A surface crowded with both acidic and basic side chains poses an awkward problem for a binder: a charge that suits one residue may repel its neighbor, and nonpolar contact often has to be made along the stems of charged side chains. The site here, a mostly helical patch on the bacterial CRISPR-associated endoribonuclease Cas2, was such a surface.

The target sequence: MNMIVAYDIADPKRIAQVARILKDYGVRVQKSIFEVDAKGGIFADMKERVEKVIAPAEDGVKYFPLCRKCAGTVEIIGQGVYADPDEEYCIF

The starting antibody Fv: VH: QITLKESGPTLVKPTQTLTLTCTFSGFSVEDEPHRDSWIRQPPGKALEWLASIWNMGDKAYNPSLKSRLTVTKDTSKNQVVLTMTNMDPVDTATYYCARLGTDYDYYWGQGTLVTVSS VL: DIQMTQSPSSLSTSVGDRVTITCRASQDIDKYLAWYQQKPGKAPKLLIYDASTLQSGVASRFSGSGSGTDFTFTISSLQPEDVATYFCQQYLRTSPTFGQGTKLEIK

Predicted complex (target, then binder):
């Protein structure tokens, strides 16, 4: 993992769309936070796909690059991944 | 390490539909983030990106060719399939599939030459 | 579409010489540019990404520089195995585009 993506999106439909896009690059670790691998062209690709969905007047997305040293210092309490309620509740 | 192999017809007549299959082998690649792409290269000319499909199923197409292209993914067979309609002699090219994985791991198939002629 | 214009279209030089190839984008692509090497009948090989970052396992005689619209690829001392076509690719957008290539030959 080399980047954290944090978002604050007003519309539930856009939230779902952004989360689905970010699953192509990494793992959801909190309700509105992903840990992604987005070096080089992968970052530009991810950013363009997210930007096509968001409404800039209402939504915000922040990209926090992590160096390898910083990524190794991350501390986790609990599972460290987000269990999507919709997916869990739909599983039989 | 993964390997990619393109398969499909090498000779196609004008107006026919081309179907190419990219088969992935090696360790499981469907469990990790990736983008699979089709790219072609006419003899002696530049590479041209055709289409991509991400692991969650989203797709993107070259805007100048979008009406002619379809990309699909069959995860049970580890395959990505390209369909291109209404082939023309100018579409004669080597067609490559490629996978961009995590950490900028970029893998290309060997390519397959497709000739479009009467 | 972002057009990539490469120069020169071909280059013939001697072993040990410095080689310089340029690539110009039709609009600002920040640092999102890659350089590839392609030998006849083979798939392209990535040498440099993000304008200047050397791919793992690539010889240090290869380098890249630039940002925005103007980019330069350099081979500091040409080796016989470097005979190939070299081209740039932008990846600022999900629709990548490629330069037409520079054919490099040895005199």
């Amino acid at each position: 993992m080399n980047m954290i993506v944090a978002y604050d999106i007003a519309d539930p439909k856009r939230i779902a769309q952004v989360a689905r896009i970010l699953k192509d690059y990494g793992v959801r670790v909190q309700k509105s936070i992903f840990e992604v691998d987005a070096k080089g062209g992968i970052f530009a690709d991810m950013k363009e796909r997210v930007e096509k969905v968001i409404a800039p007047a209402e939504d915000g997305v922040k990209y926090f690059p992590l160096c390898r040293k910083c990524a190794g210092t991350v501390e986790i309490i609990g599972q460290g991944v987000y269990a999507d309620p919709d997916e869990e509740y739909c599983i039989f | 390490q993964i390997t990619l192999k393109e398969s499909g017809p090498t000779l196609v007549k004008p107006t026919q539909t081309l179907t190419l299959t990219c088969t992935f082998s090696g360790f499981s690649v469907e469990d990790e983030p990736h983008r699979d792409s089709w790219i072609r290269q006419p003899p002696g000319k530049a590479l041209e990106w055709l289409a991509s499909i991400w692991n969650m199923g989203d797709k993107a197409y070259n805007p100048s060719l979008k009406s002619r292209l379809t990309v699909t993914k069959d995860t049970s067979k580890n395959q990505v399939v390209l369909t291109m309609t209404n082939m023309d002699p100018v579409d004669t090219a080597t067609y490559y599939c490629a996978r961009l994985g995590t950490d900028y791991d970029y893998y290309w198939g060997q390519g397959t030459l497709v000739t479009v002629s009467s | 579409d972002i057009q990539m214009t490469q120069s020169p279209s071909s280059l013939s030089t001697s072993v040990g010489d410095r080689v310089t190839i340029t690539c110009r984008a039709s609009q600002d692509i920040d640092k999102y540019l890659a350089w590839y090497q392609q030998k006849p009948g083979k798939a392209p090989k990535l040498l440099i990404y993000d304008a200047s970052t050397l791919q793992s396992g690539v010889a240090s005689r290869f380098s890249g520089s630039g940002s925005g619209t103007d980019f330069t690829f350099t081979i500091s001392s040409l080796q016989p195995e470097d005979v190939a076509t070299y081209f740039c690719q932008q990846y600022l957008r999900t629709s990548p585009t490629f330069g037409q290539g520079t054919k490099l030959e040895i005199k």

Residues are numbered sequentially along each chain, with the antibody's marked VH or VL. Every structure and binding outcome below was computed, and none was measured.

## Trial 1: VH Trp54Lys

In the VH Trp54Lys variant, predicted recognition of Cas2 was poorer than in the starting design. This CDR-H2 tryptophan had rested against the target's Asp24, Asp45 and Arg49 and hydrogen-bonded to Tyr25 and Asp45. Lysine gave no reliable pose, suggesting that a positive charge near those acids could not replace the broad ring.

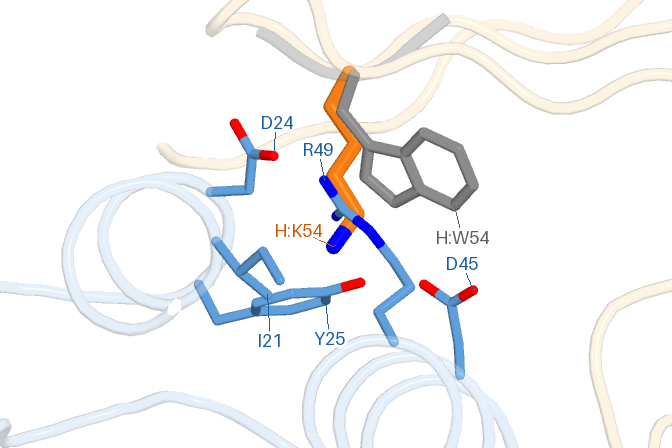
VH Trp54Lys laid onto the earlier pose, with the old side chain gray, the new one orange, and target residues including Asp24, Tyr25, Asp45 and Arg49 blue. Throughout, dashed lines are the polar contacts of just the one model drawn; the text counts only contacts that most of the models share.

## Trial 2: VH Met56Asp

Judged against the starting design, VH Met56Asp conferred diminished binding in the prediction. The methionine, also in CDR-H2, had lain against Cas2's Lys23 and Asp24, with a backbone hydrogen bond to the latter. The variant could not be placed with confidence, but an acid so near Asp24 would plausibly be repelled.

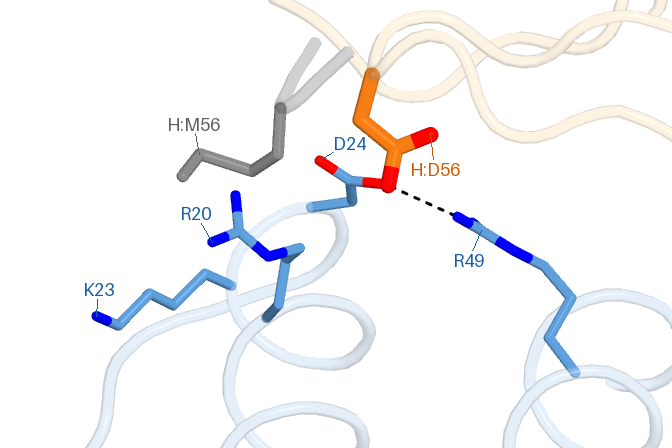
VH Met56Asp with target Arg20, Lys23, Asp24 and Arg49.

## Trial 3: VH Asp58Ile

After VH Asp58Ile, the computed affinity was far lower. The CDR-H2 aspartate had formed salt bridges with Cas2's Arg20 and Arg49, despite sitting near its Asp24. Isoleucine cannot pair with arginine, and no dependable pose emerged. The bridges probably outweighed any repulsion from the neighboring acid.

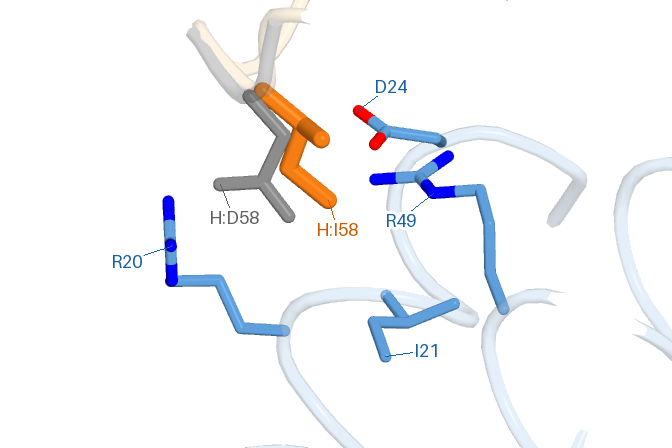
VH Asp58Ile laid onto the earlier pose, with target Arg20, Ile21, Asp24 and Arg49.

## Trial 4: VL Thr94Met

In the VL Thr94Met variant, modelled recognition improved, making this the best design so far. The CDR-L3 threonine had touched Cas2's Asp45, Glu48 and Arg49. Methionine kept a backbone hydrogen bond to Glu48, gave up the side-chain one, and lay along Glu48, Arg49 and Lys52. Its longer reach may have helped in this setting, though contacts also shifted elsewhere: VH Met56 met target Arg20, while VH Trp54 lost its hydrogen bond to target Asp45.

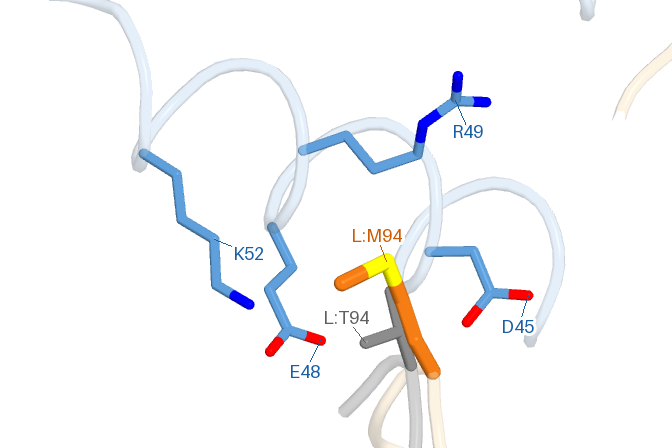
VL Thr94Met with target Asp45, Glu48, Arg49 and Lys52.

## Trial 5: VL Met94Glu

Judged against the best design so far, VL Met94Glu greatly diminished predicted binding and left the pose uncertain. Cas2's Arg49 and Lys52 might look like partners for a glutamate, but the same helix carried Asp45 and Glu48, which likely repelled it. Methionine stayed.

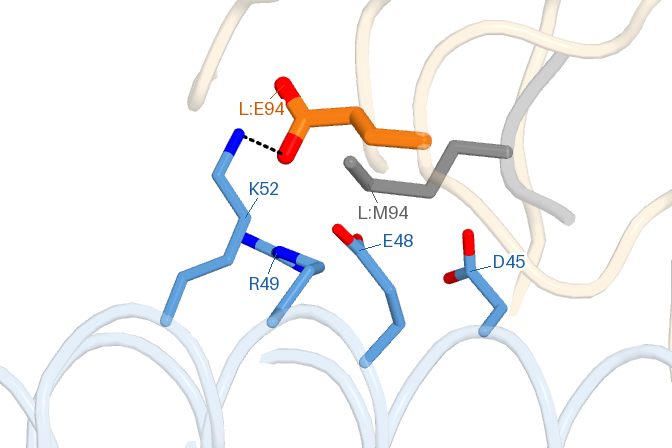
VL Met94Glu with target Asp45, Glu48, Arg49 and Lys52.

## Trial 6: VH Gly57Asn

After VH Gly57Asn, the expected affinity was much lower, with no trustworthy pose. The glycine had only grazed Cas2's Arg20, so lost contact hardly explained the result. Glycine allows unusual backbone angles and takes little room, and CDR-H2 may have needed either property to position the residues on each side.

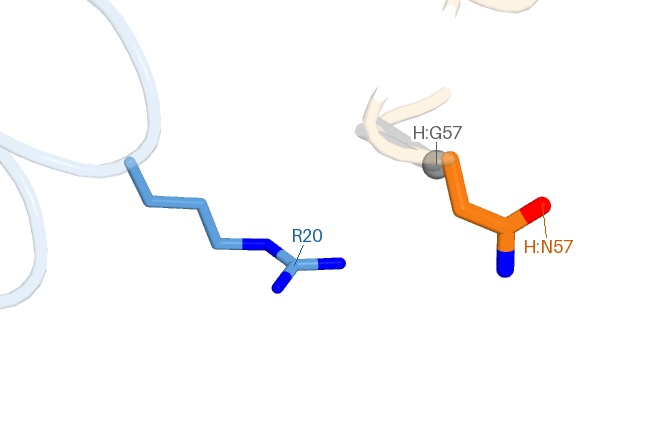
VH Gly57Asn with target Arg20.

## Trial 7: VH Met56Asp and Thr102Arg

With VH Met56Asp and VH Thr102Arg together, predicted recognition was far poorer than in the best design so far. The methionine had covered Cas2's Arg20, Lys23 and Asp24, while the CDR-H3 threonine had met Asp37 on a target strand. No reliable pose showed whether arginine could pair with that acid. Met56Asp had already fared badly, but the arginine's own effect was not isolated.

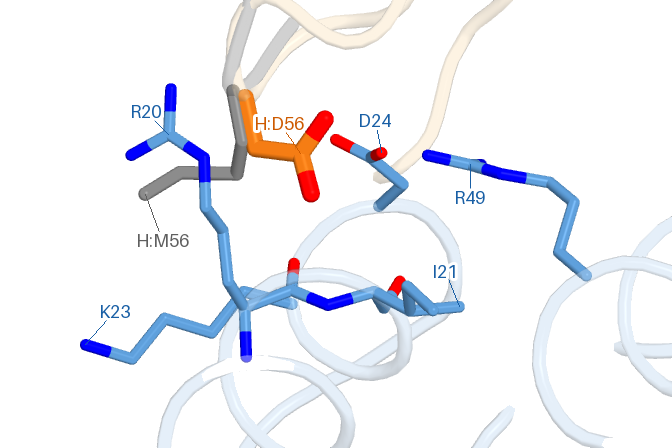
VH Met56Asp laid onto the earlier pose, with target Arg20, Lys23 and Asp24 among those drawn.

## Trial 8: VL Tyr91Glu

Compared with the best design so far, VL Tyr91Glu conferred greatly improved binding in the prediction and was carried forward. Both old and new CDR-L3 residues sat against Cas2's Gly41, so the direct contact explained little. Elsewhere, VH Tyr104 gained packing against target Lys39 and a hydrogen bond to the backbone of Gly41. Replacing the bulky VL ring may have let CDR-H3 settle closer.

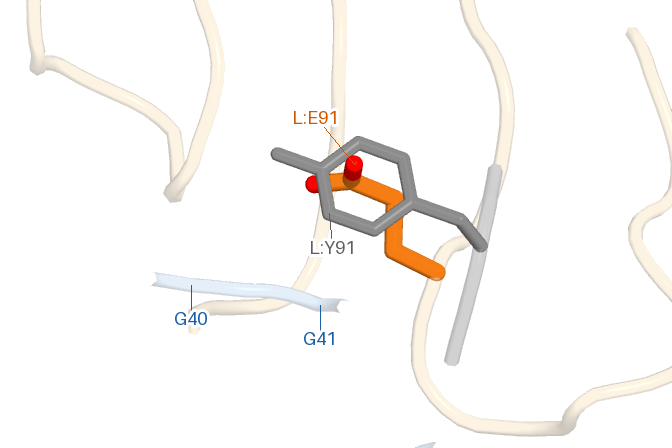
VL Tyr91Glu with target Gly40 and Gly41.

## Trial 9: VH Asn55Ser and VL Asp50Ser

After VH Asn55Ser and VL Asp50Ser, the computed affinity was higher, and both changes were kept. In CDR-H2, asparagine had simply leaned on Cas2's Asp24, whereas serine made backbone and side-chain hydrogen bonds to it. In CDR-L2, aspartate had rested on target Gly40, and serine only brushed Gly40 and Gly41. A small hydroxyl suits a carboxylate partner, but either change could have supplied the gain.

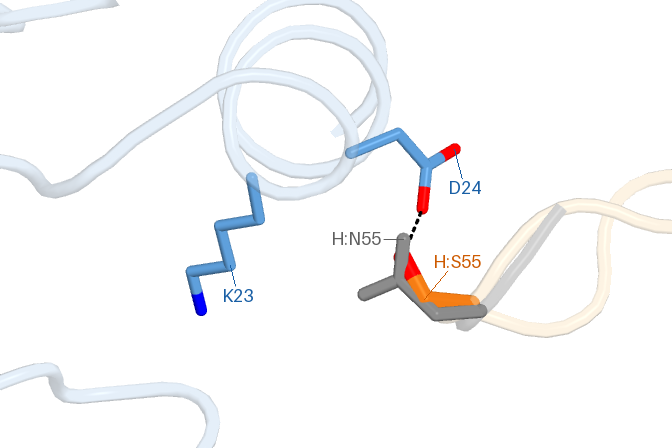
VH Asn55Ser with target Lys23 and Asp24.

## Trial 10: VL Met94Thr

In the VL Met94Thr variant, modelled recognition about equalled that of the best design so far. Methionine's packing along Cas2's Asp45, Glu48, Arg49 and Lys52 gave way to hydrogen bonds with Asp45 and Glu48, perhaps an even trade. Methionine was retained, although its earlier advantage apparently depended on the surrounding design.

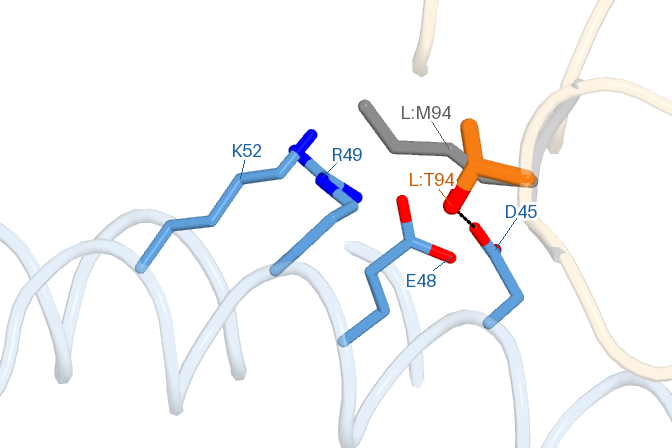
VL Met94Thr with target Asp45, Glu48, Arg49 and Lys52.

## Trial 11: VH Asp58Glu and VL Ser50Leu

Against the best design so far, VH Asp58Glu with VL Ser50Leu sharply diminished predicted binding, and no convincing pose was found. Glutamate kept the charge that had paired with Cas2's Arg20 and Arg49, but its extra length may have spoiled the geometry. Leucine may also have crowded target Gly40 and Gly41, which serine had scarcely reached. The two effects could not be separated.

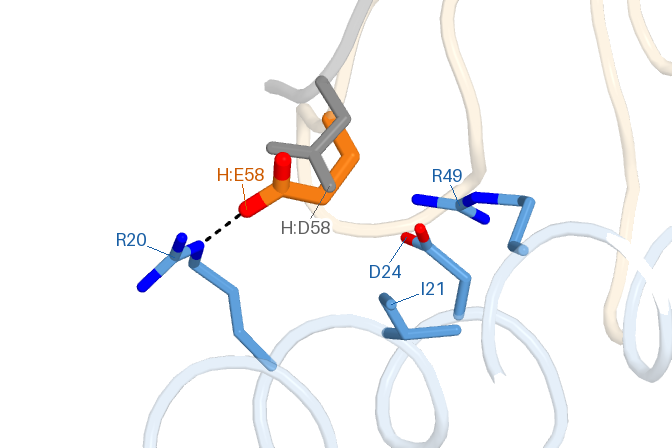
VH Asp58Glu with target Arg20, Ile21, Asp24 and Arg49.

## Trial 12: VH Tyr104Trp

After VH Tyr104Trp, the expected affinity was lower. The CDR-H3 tyrosine had nestled against Cas2's Lys39 and Ile42 and hydrogen-bonded to the Gly41 backbone. Tryptophan touched target Asn2, Asp37 and Lys39 instead, and VH Asp103 lost its salt bridge to that lysine. The larger ring, lacking a hydroxyl, seemed to exchange well-matched contacts for less useful ones.

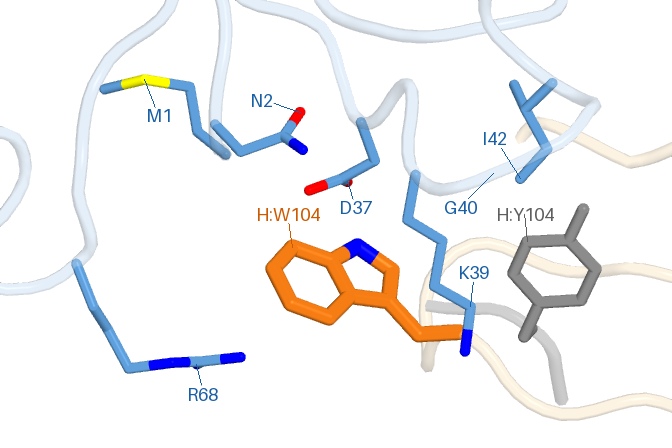
VH Tyr104Trp with target residues including Asn2, Asp37, Lys39 and Ile42.

## Trial 13: VL Met94Tyr

In the VL Met94Tyr variant, predicted recognition was about level with the best design so far, so methionine remained. Tyrosine covered the same stretch of Cas2 helix, kept the backbone hydrogen bond to Glu48 and added a hydrogen bond to Lys52. Such a bond may earn little when water can serve the lysine equally well.

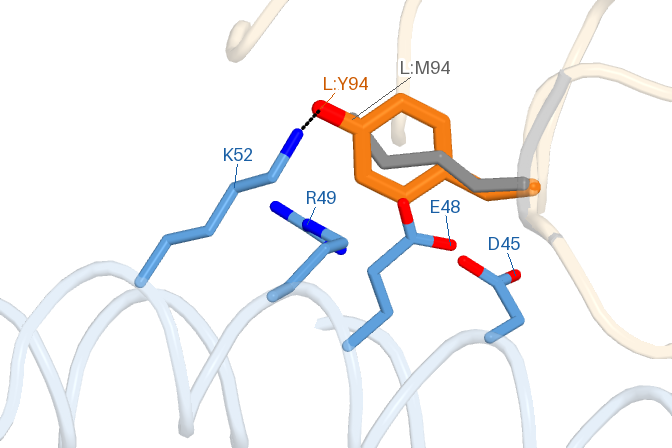
VL Met94Tyr with target Asp45, Glu48, Arg49 and Lys52.

## Trial 14: VH Met56Asp and Tyr104Gly

Relative to the best design so far, VH Met56Asp with VH Tyr104Gly conferred far weaker computed binding, and the pose was unresolved. Aspartate again put an acid where methionine had met Cas2's Asp24, while glycine removed the side chain that had engaged its Lys39, Gly41 and Ile42. Both plausibly hurt, in unknown proportions.

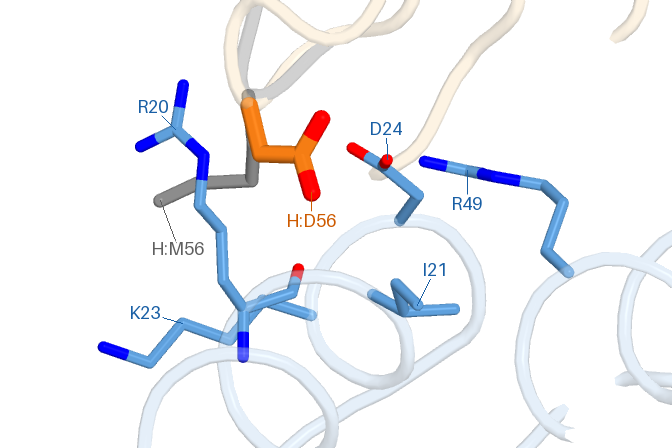
VH Met56Asp laid onto the earlier pose, with target residues including Arg20, Lys23 and Asp24.

## Trial 15: VH Met56Leu and Gly57Asn

After VH Met56Leu and VH Gly57Asn, the modelled affinity was lower. Leucine still touched Cas2's Lys23 and kept the backbone hydrogen bond to Asp24, but no longer packed against Arg20 or Asp24. Asparagine found no steady partner.

The losses spread along the loop. VH Trp54 lost its packing against target Asp45, VH Ser55 a hydrogen bond to target Asp24, and VH Asp58 its salt bridge to target Arg20. This suggested that CDR-H2 worked as a unit, which either change might have disturbed.

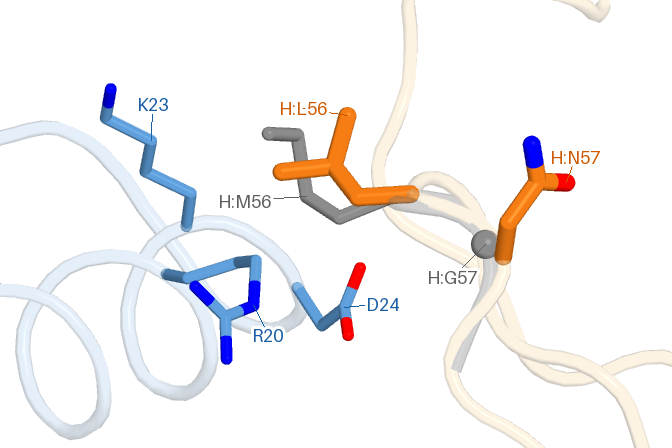
VH Met56Leu and Gly57Asn with target Arg20, Lys23 and Asp24.

## Trial 16: VL Ser50Thr

In the VL Ser50Thr variant, predicted recognition roughly matched that of the best design so far, and serine stayed. Threonine rested against Cas2's Gly40, where serine had only skimmed Gly40 and Gly41. There appeared to be room for an extra methyl group, but little reward for it.

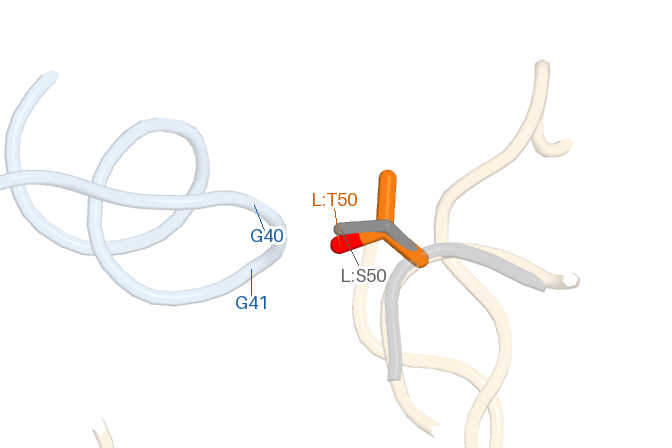
VL Ser50Thr with target Gly40 and Gly41.

## What Cas2 asked of a binder

The best design overall came from trial 9 and carried VH Asn55Ser with VL Asp50Ser, Tyr91Glu and Thr94Met. Its predicted binding was far better than that of the starting design, and its interface was modelled with confidence.

Its sequence: VH: QITLKESGPTLVKPTQTLTLTCTFSGFSVEDEPHRDSWIRQPPGKALEWLASIWSMGDKAYNPSLKSRLTVTKDTSKNQVVLTMTNMDPVDTATYYCARLGTDYDYYWGQGTLVTVSS VL: DIQMTQSPSSLSTSVGDRVTITCRASQDIDKYLAWYQQKPGKAPKLLIYSASTLQSGVASRFSGSGSGTDFTFTISSLQPEDVATYFCQQELRMSPTFGQGTKLEIK

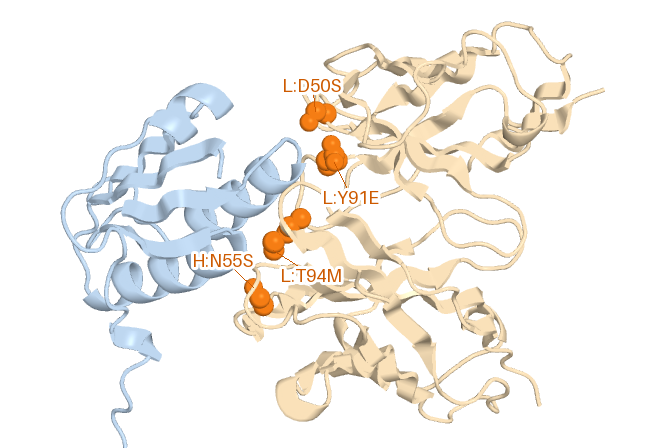
The whole final complex, with Cas2 pale blue, the antibody pale orange and the side chains that differ from the start as orange spheres.

The predictions favored a CDR-H2 closely fitted to Cas2's Arg20, Asp24 and Arg49. In VH, that meant a broad ring at Trp54, a long uncharged chain at Met56, glycine at 57 and an acid at Asp58 to pair with the arginines. VH Ser55 offered hydrogen bonds to target Asp24, although its benefit was seen only together with VL Ser50.

Around the target's Lys39 to Ile42, they favored tyrosine over tryptophan at VH 104, glutamate over tyrosine at VL 91, and a small serine or threonine at VL 50. Along the helix bearing target Glu48, VL 94 accepted uncharged side chains of quite different sizes, with methionine, threonine and tyrosine about equal in the final setting.

The predictions argued against acids at VH 56 or VL 94, lysine at VH 54, asparagine at VH 57 and loss of the aspartate at VH 58. On this mixed surface, they favored weighing each charge against all of its neighbors, since a nearby opposite charge was no guarantee of a gain.